The starting design is a 115-residue nanobody modelled against an HPr family phosphocarrier protein from an Oscillospiraceae bacterium. Both chains are numbered sequentially, without antibody numbering conventions.

Target sequence: MTIRFASVNDIKEFVSIATVQPFSIRVDDGEHCVNATSFMEMCTLDFRKPLAVDAGSAENEAQLALAAQNYIAS

Starting nanobody: QVQLQESGGGLVQAGGSLRLSCAVSGIIIDLFMMYWYRQAPGKQRELVAIILDDDEIFYADSAKGRFTISRDNTKNTVYLQMDNLKPEDTAVYYCNAKDIDAKYWGQGTQVTVSS

A model of the two together, with the target as the first chain:
């Protein structure tokens, strides 16, 4: 799935959501792929770009999508 | 026109201190996430510290306990106080301002720590 943020608070909320998930989540801006549970790593991404999310499996991505639906890019 | 101008770099002996400044024009820094990065010769640029728009602060492990990021919104300036400097801290230090829509870089200031 792909995400976008509208504010710094969106980034904080997404990191909080990712931190409570029972699976690993990585976010990729096309140049760097970072750990979604690390706020410092997430802050190094280019937020102007659509961000690709990898949760390891389709089941995990579906679960993450429900929790993070406010950040899903169309 | 946005400008980020770093200053305060130089040559210092190990154990010494430096204070870097990033004077900013064209944007209001309290609306941005403000960063210090550094790049040593032959290495990738690495994140050193972040100060958020709400003053929340994060440090890389290599900087914790020795470096302090701060800002003065009335001067539109960000600082990096570097104490107990080590030769491994030798790098070009860059100021960076980022929000959701924009990213701006300074030209960098050289820090050289001699043993």
């Amino acid at each position: 799935m792909t995400i976008r943020f509208a504010s710094v608070n969106d980034i904080k909320e997404f990191v909080s959501i990712a931190t409570v998930q029972p699976f690993s989540i990585r976010v990729d801006d096309g140049e760097h792929c970072v750990n979604a549970t690390s706020f410092m790593e997430m802050c190094t991404l280019d937020f102007r770009k659509p961000l690709a999310v990898d949760a390891g499996s389709a089941e995990n991505e579906a679960q993450l999508a429900l929790a993070a639906q406010n950040y899903i890019a169309s | 026109q946005v400008q980020l101008q770093e200053s305060g770099g130089g040559l210092v002996q190990a154990g010494g201190s430096l204070r870097l400044s990033c004077a900013v024009s064209g944007i209001i820094i309290d609306l941005f996430m403000m960063y210090w990065y550094r790049q040593a010769p032959g290495k990738q640029r690495e994140l050193v510290a972040i100060i958020l728009d709400d003053d929340e602060i994060f440090y890389a492990d290599s900087a914790k306990g020795r470096f302090t990021i701060s800002r003065d919104n009335t001067k539109n300036t960000v600082y990096l106080q570097m104490d107990n400097l080590k030769p491994e801290d030798t790098a070009v230090y860059y100021c960076n301002a980022k929000d959701i829509d924009a990213k701006y870089w300074g030209q960098g200031t050289q820090v050289t720590v001699s043993s």

The nanobody covers target helix residues V8, K12, F39, M40, C43 and T44, along with the loops at F5 to S7 and L45 to R48. In CDR1, M33 rests on V8 and F47, and Y35 meets C43. Framework L47 lies against M40 and T44, while I50, L52 and F58 of CDR2 cover F39, M40 and C43. Nearby, D54 and E56 form salt bridges with K12. CDR3 reaches the target loops through K98, I100 and K103.

All structures and binding outcomes here are computed from predicted complexes, not measured. Every mutation is in the nanobody, and each mutant is made from and compared with the best design so far.

The first mutant combines I50L and I100V, and its predicted affinity is essentially unchanged. Leucine keeps contact with the target's C43 but loses M40, while the shorter valine keeps F5, A6 and S7 but loses F47. These small hydrophobic changes appear tolerable together, but neither is carried forward.

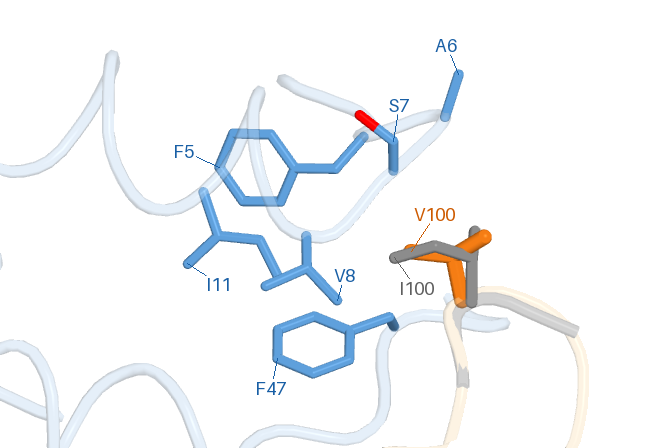
I100V beside target residues F5 to V8, I11 and F47, with the old side chain gray, the new one orange and the target blue. Here and below, any dashes link polar atoms that lie close in one sampled model; the text follows the consensus of the predictions, so the two can differ.

With Y35R, predicted affinity decreases sharply. The tyrosine lies against the target's C43 and hydrogen-bonds to its backbone, whereas the arginine mutant cannot be placed reliably on the target. A flexible, charged side chain probably suits this largely nonpolar spot poorly.

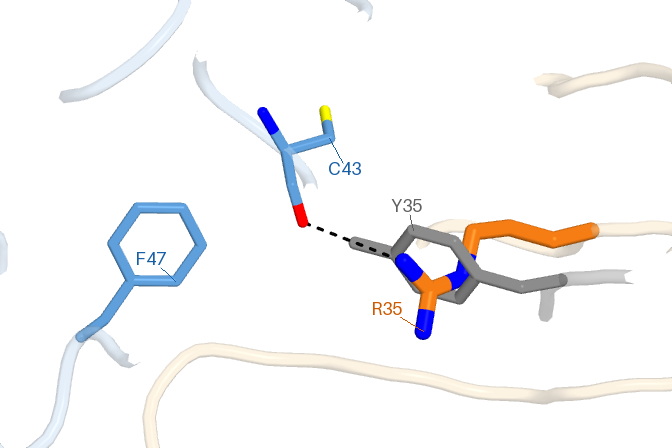
Y35R with target residues C43 and F47.

F58A is predicted to bind worse. The phenylalanine covers F39 and M40 on the target helix, and with alanine the binding arrangement becomes uncertain. A methyl group is presumably too small to replace the ring.

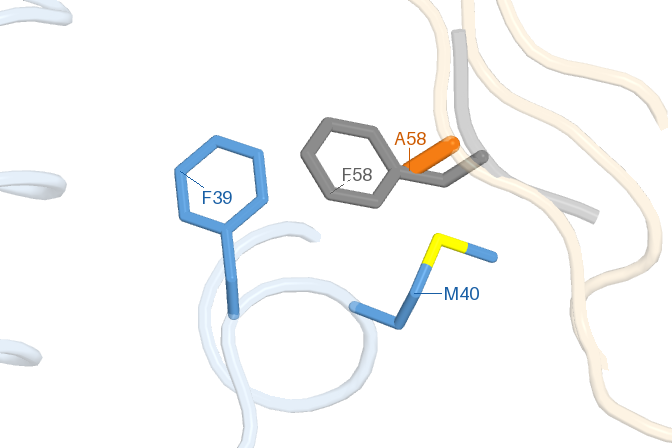
F58A with target residues F39 and M40.

When Y59R and D99N are made together, predicted affinity increases, and this mutant becomes the best design so far. Before and after, CDR2 position 59 only grazes the target's M40, and CDR3 position 99 only grazes F47. Both mutations make the nanobody more positive, but the contacts do not explain the gain, and neither can be credited alone.

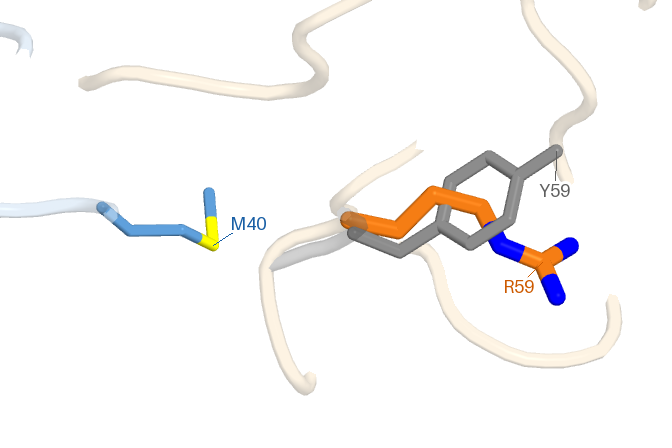
Y59R with target residue M40.

F58M leaves predicted affinity about level and is not kept. Methionine covers the target's F39 and M40 as phenylalanine does, suggesting that hydrophobic bulk matters more here than aromaticity.

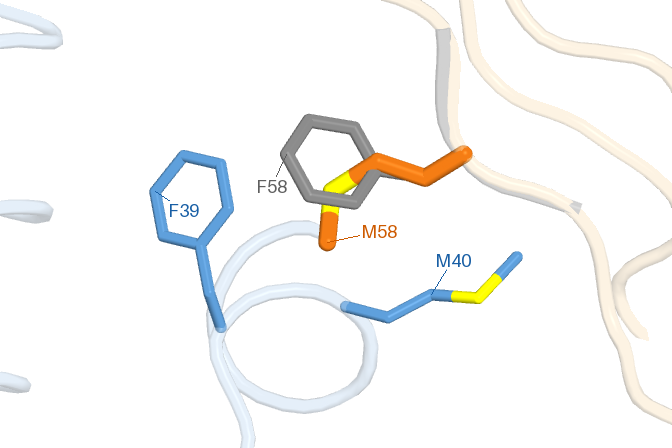
F58M with target residues F39 and M40.

The mutant carrying I50L and N99Y is predicted to bind worse. Leucine again holds the target's C43 without M40, and tyrosine at 99 gives up the light touch on F47 with no lasting contact in return. The nanobody's L52 gains contact with V8. This comparison alone cannot apportion the loss between the two mutations.

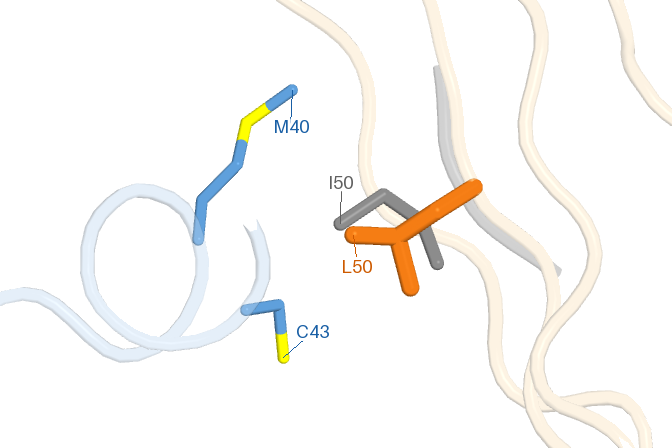
I50L with target residues M40 and C43.

K98I decreases predicted affinity. The lysine hydrogen-bonds to the target backbone at C43, T44 and L45 and lies against F47, of which isoleucine keeps only the F47 contact. Elsewhere in the nanobody, K103 moves away from D46 and R48, and L52 gains V8. Lysine's amino group is well suited to backbone carbonyls where a helix ends, and losing those bonds is the likely cost.

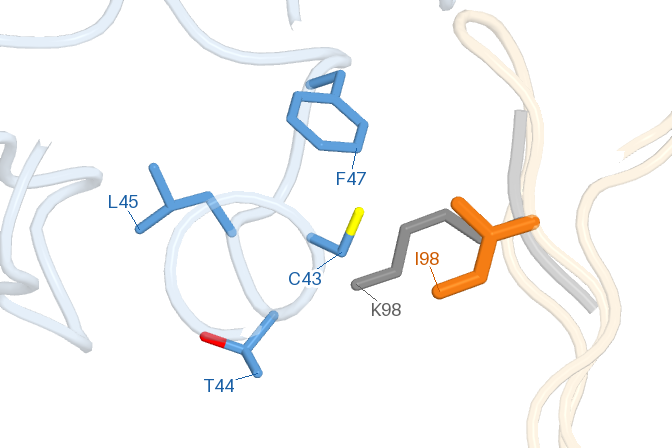
K98I with target residues C43, T44, L45 and F47.

Y35R, now made alongside R59 and N99, is again predicted to bind far worse. The tyrosine's hold on the target's C43 once more gives way to an uncertain complex, so the problem appears to lie with the substitution itself.

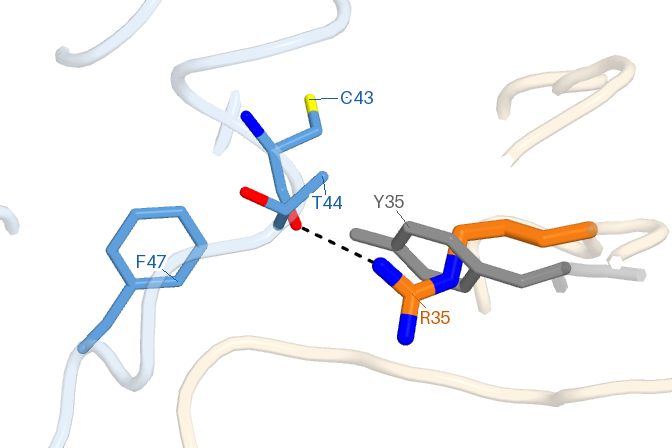
Y35R with target residues C43, T44 and F47.

I50L alone makes no appreciable difference to predicted affinity, and isoleucine stays. Leucine retains the target's C43 and loses M40, while the nanobody's L52 picks up V8. The earlier decrease with I50L and N99Y therefore probably comes from the tyrosine, alone or in combination with leucine.

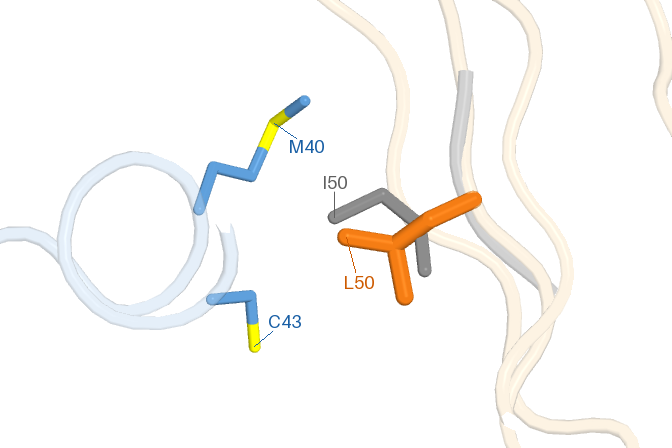
I50L with target residues M40 and C43.

For Y35V, predicted affinity decreases. Valine has no hydroxyl to bond with the target's C43 and makes no persistent contact. Its neighbours also rearrange: M33 trades F47 for C43, L52 gains V8, K98 loses its bond to L45, and K103 its salt bridge with D46. The tyrosine thus seems to help organize the surrounding interface.

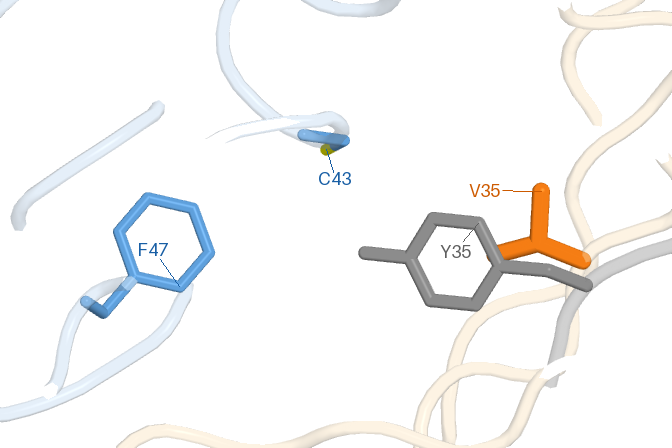
Y35V with target residues C43 and F47.

R59S is predicted to bind about as well as the best design so far, which keeps its arginine. Either residue only brushes the target's M40. Arginine's charge thus appears dispensable, and the earlier gain may reflect D99N or the removal of Y59.

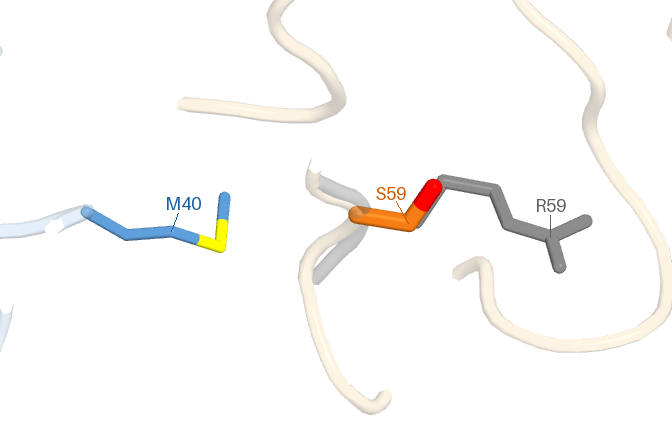
R59S with target residue M40.

K103N increases predicted affinity and is carried forward. The lysine forms a salt bridge with the target's D46 but also sits near the positively charged R48. Neutral asparagine gives up the bridge and only skims R48. Relief from repulsion plausibly outweighs the lost ion pair.

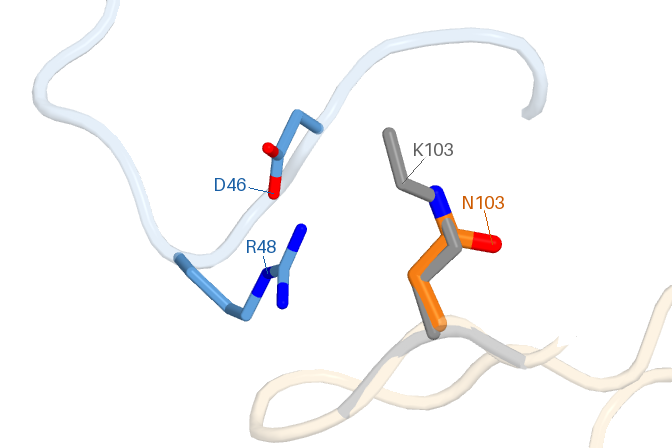
K103N with target residues D46 and R48.

Y35W is predicted to bind far worse. The tyrosine's contacts with the target's C43 are replaced by a complex with no dependable arrangement. Tryptophan is aromatic too, but it is larger and positions its hydrogen-bond donor differently. Together with arginine and valine, it suggests that this site depends on tyrosine's particular shape and hydroxyl.

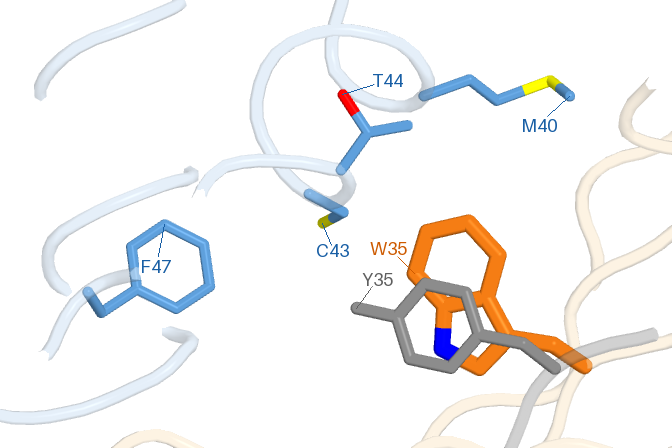
Y35W with target residues M40, C43, T44 and F47.

F58G brings a large decrease in predicted affinity. Where phenylalanine covers the target's F39 and M40, glycine scarcely reaches M40. Added backbone flexibility may contribute, but the results with alanine and methionine point to the loss of a sizeable hydrophobic side chain.

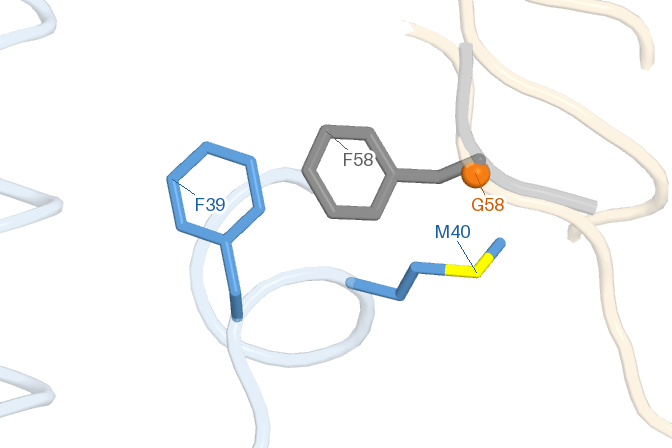
F58G with target residues F39 and M40.

With I100F, the nanobody is predicted to bind better, and this mutant becomes the best design so far. Phenylalanine keeps isoleucine's contacts with the target's F5, A6, S7 and F47 and extends to V8 and I11. The ring probably fills this hydrophobic recess more completely than isoleucine or valine.

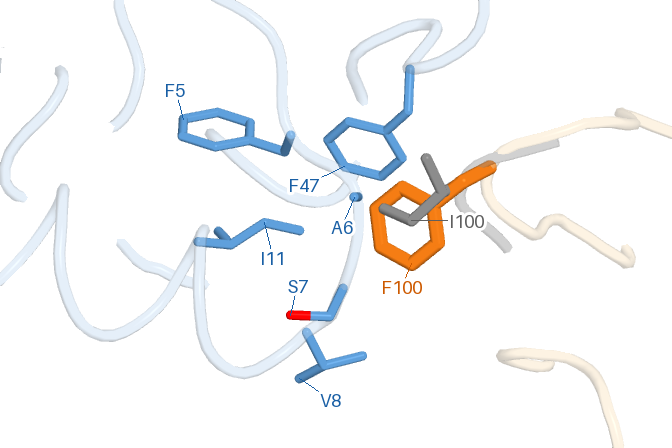
I100F with target residues F5 to V8, I11 and F47.

After I50W, predicted affinity decreases steeply. Tryptophan keeps the target's C43 but exchanges M40 for F39. Leucine also loses M40 without an evident penalty, so the likelier cause is that the bulky indole crowds the interface.

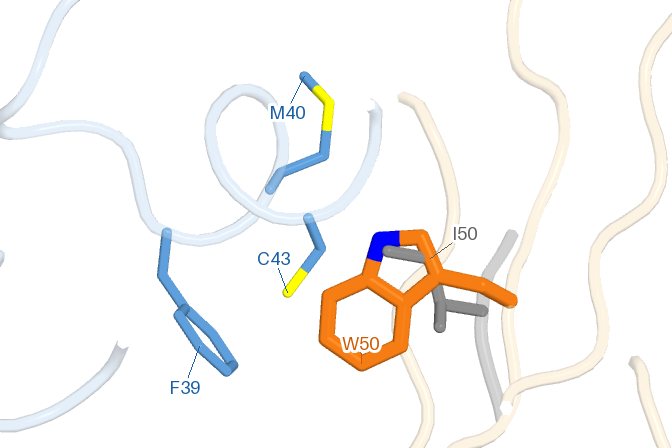
I50W with target residues F39, M40 and C43.

F58M, made in the design containing F100 and N103, leaves predicted affinity much the same and is not adopted. Methionine again preserves the contacts with the target's F39 and M40, although the nanobody's I50 loses C43.

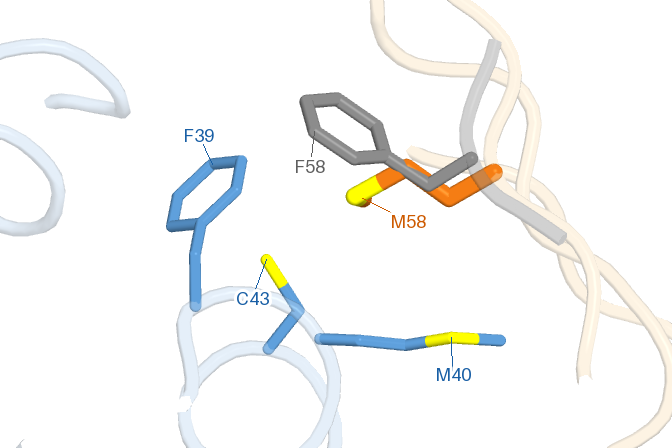
F58M with target residues F39, M40 and C43.

The best design overall carries Y59R, D99N, I100F and K103N. It is predicted to bind far better than the starting nanobody, with moderate confidence in the modelled interface. Most original contacts persist, although D54 no longer pairs with the target's K12.

Final nanobody: QVQLQESGGGLVQAGGSLRLSCAVSGIIIDLFMMYWYRQAPGKQRELVAIILDDDEIFRADSAKGRFTISRDNTKNTVYLQMDNLKPEDTAVYYCNAKNFDANYWGQGTQVTVSS

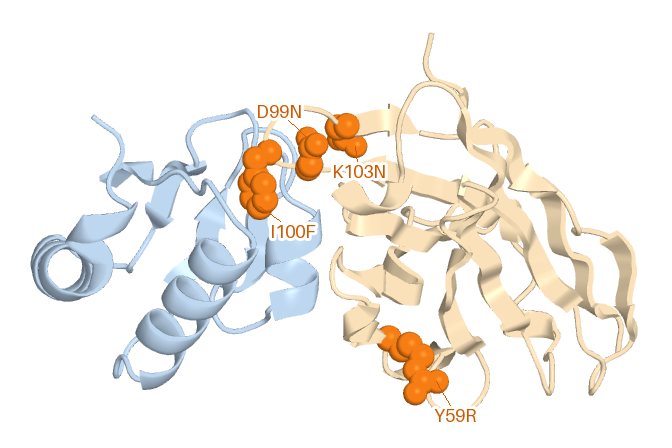
The final complex, with the target pale blue, the nanobody pale orange and the side chains that differ from the start as orange spheres.

Against this target, the predictions favor hydrophobic coverage combined with hydrogen bonds to the backbone from C43 to L45. Those bonds come from the nanobody's Y35 and K98, and none of the replacements tried matches either. Position 58 needs a substantial hydrophobic side chain, phenylalanine or methionine, over F39 and M40. Position 50 suits a medium aliphatic residue, isoleucine or leucine, against C43, while position 100 does best with phenylalanine reaching V8 and I11. M33, L47, L52 and E56 complete the nanobody's interface, but their preferences are untested.

At the periphery, the predictions favor neutral asparagine over lysine at 103, near the target's R48, and accept either arginine or serine at 59. They weigh against arginine, valine or tryptophan at 35, tryptophan at 50, alanine or glycine at 58, isoleucine at 98 and, less certainly, tyrosine at 99.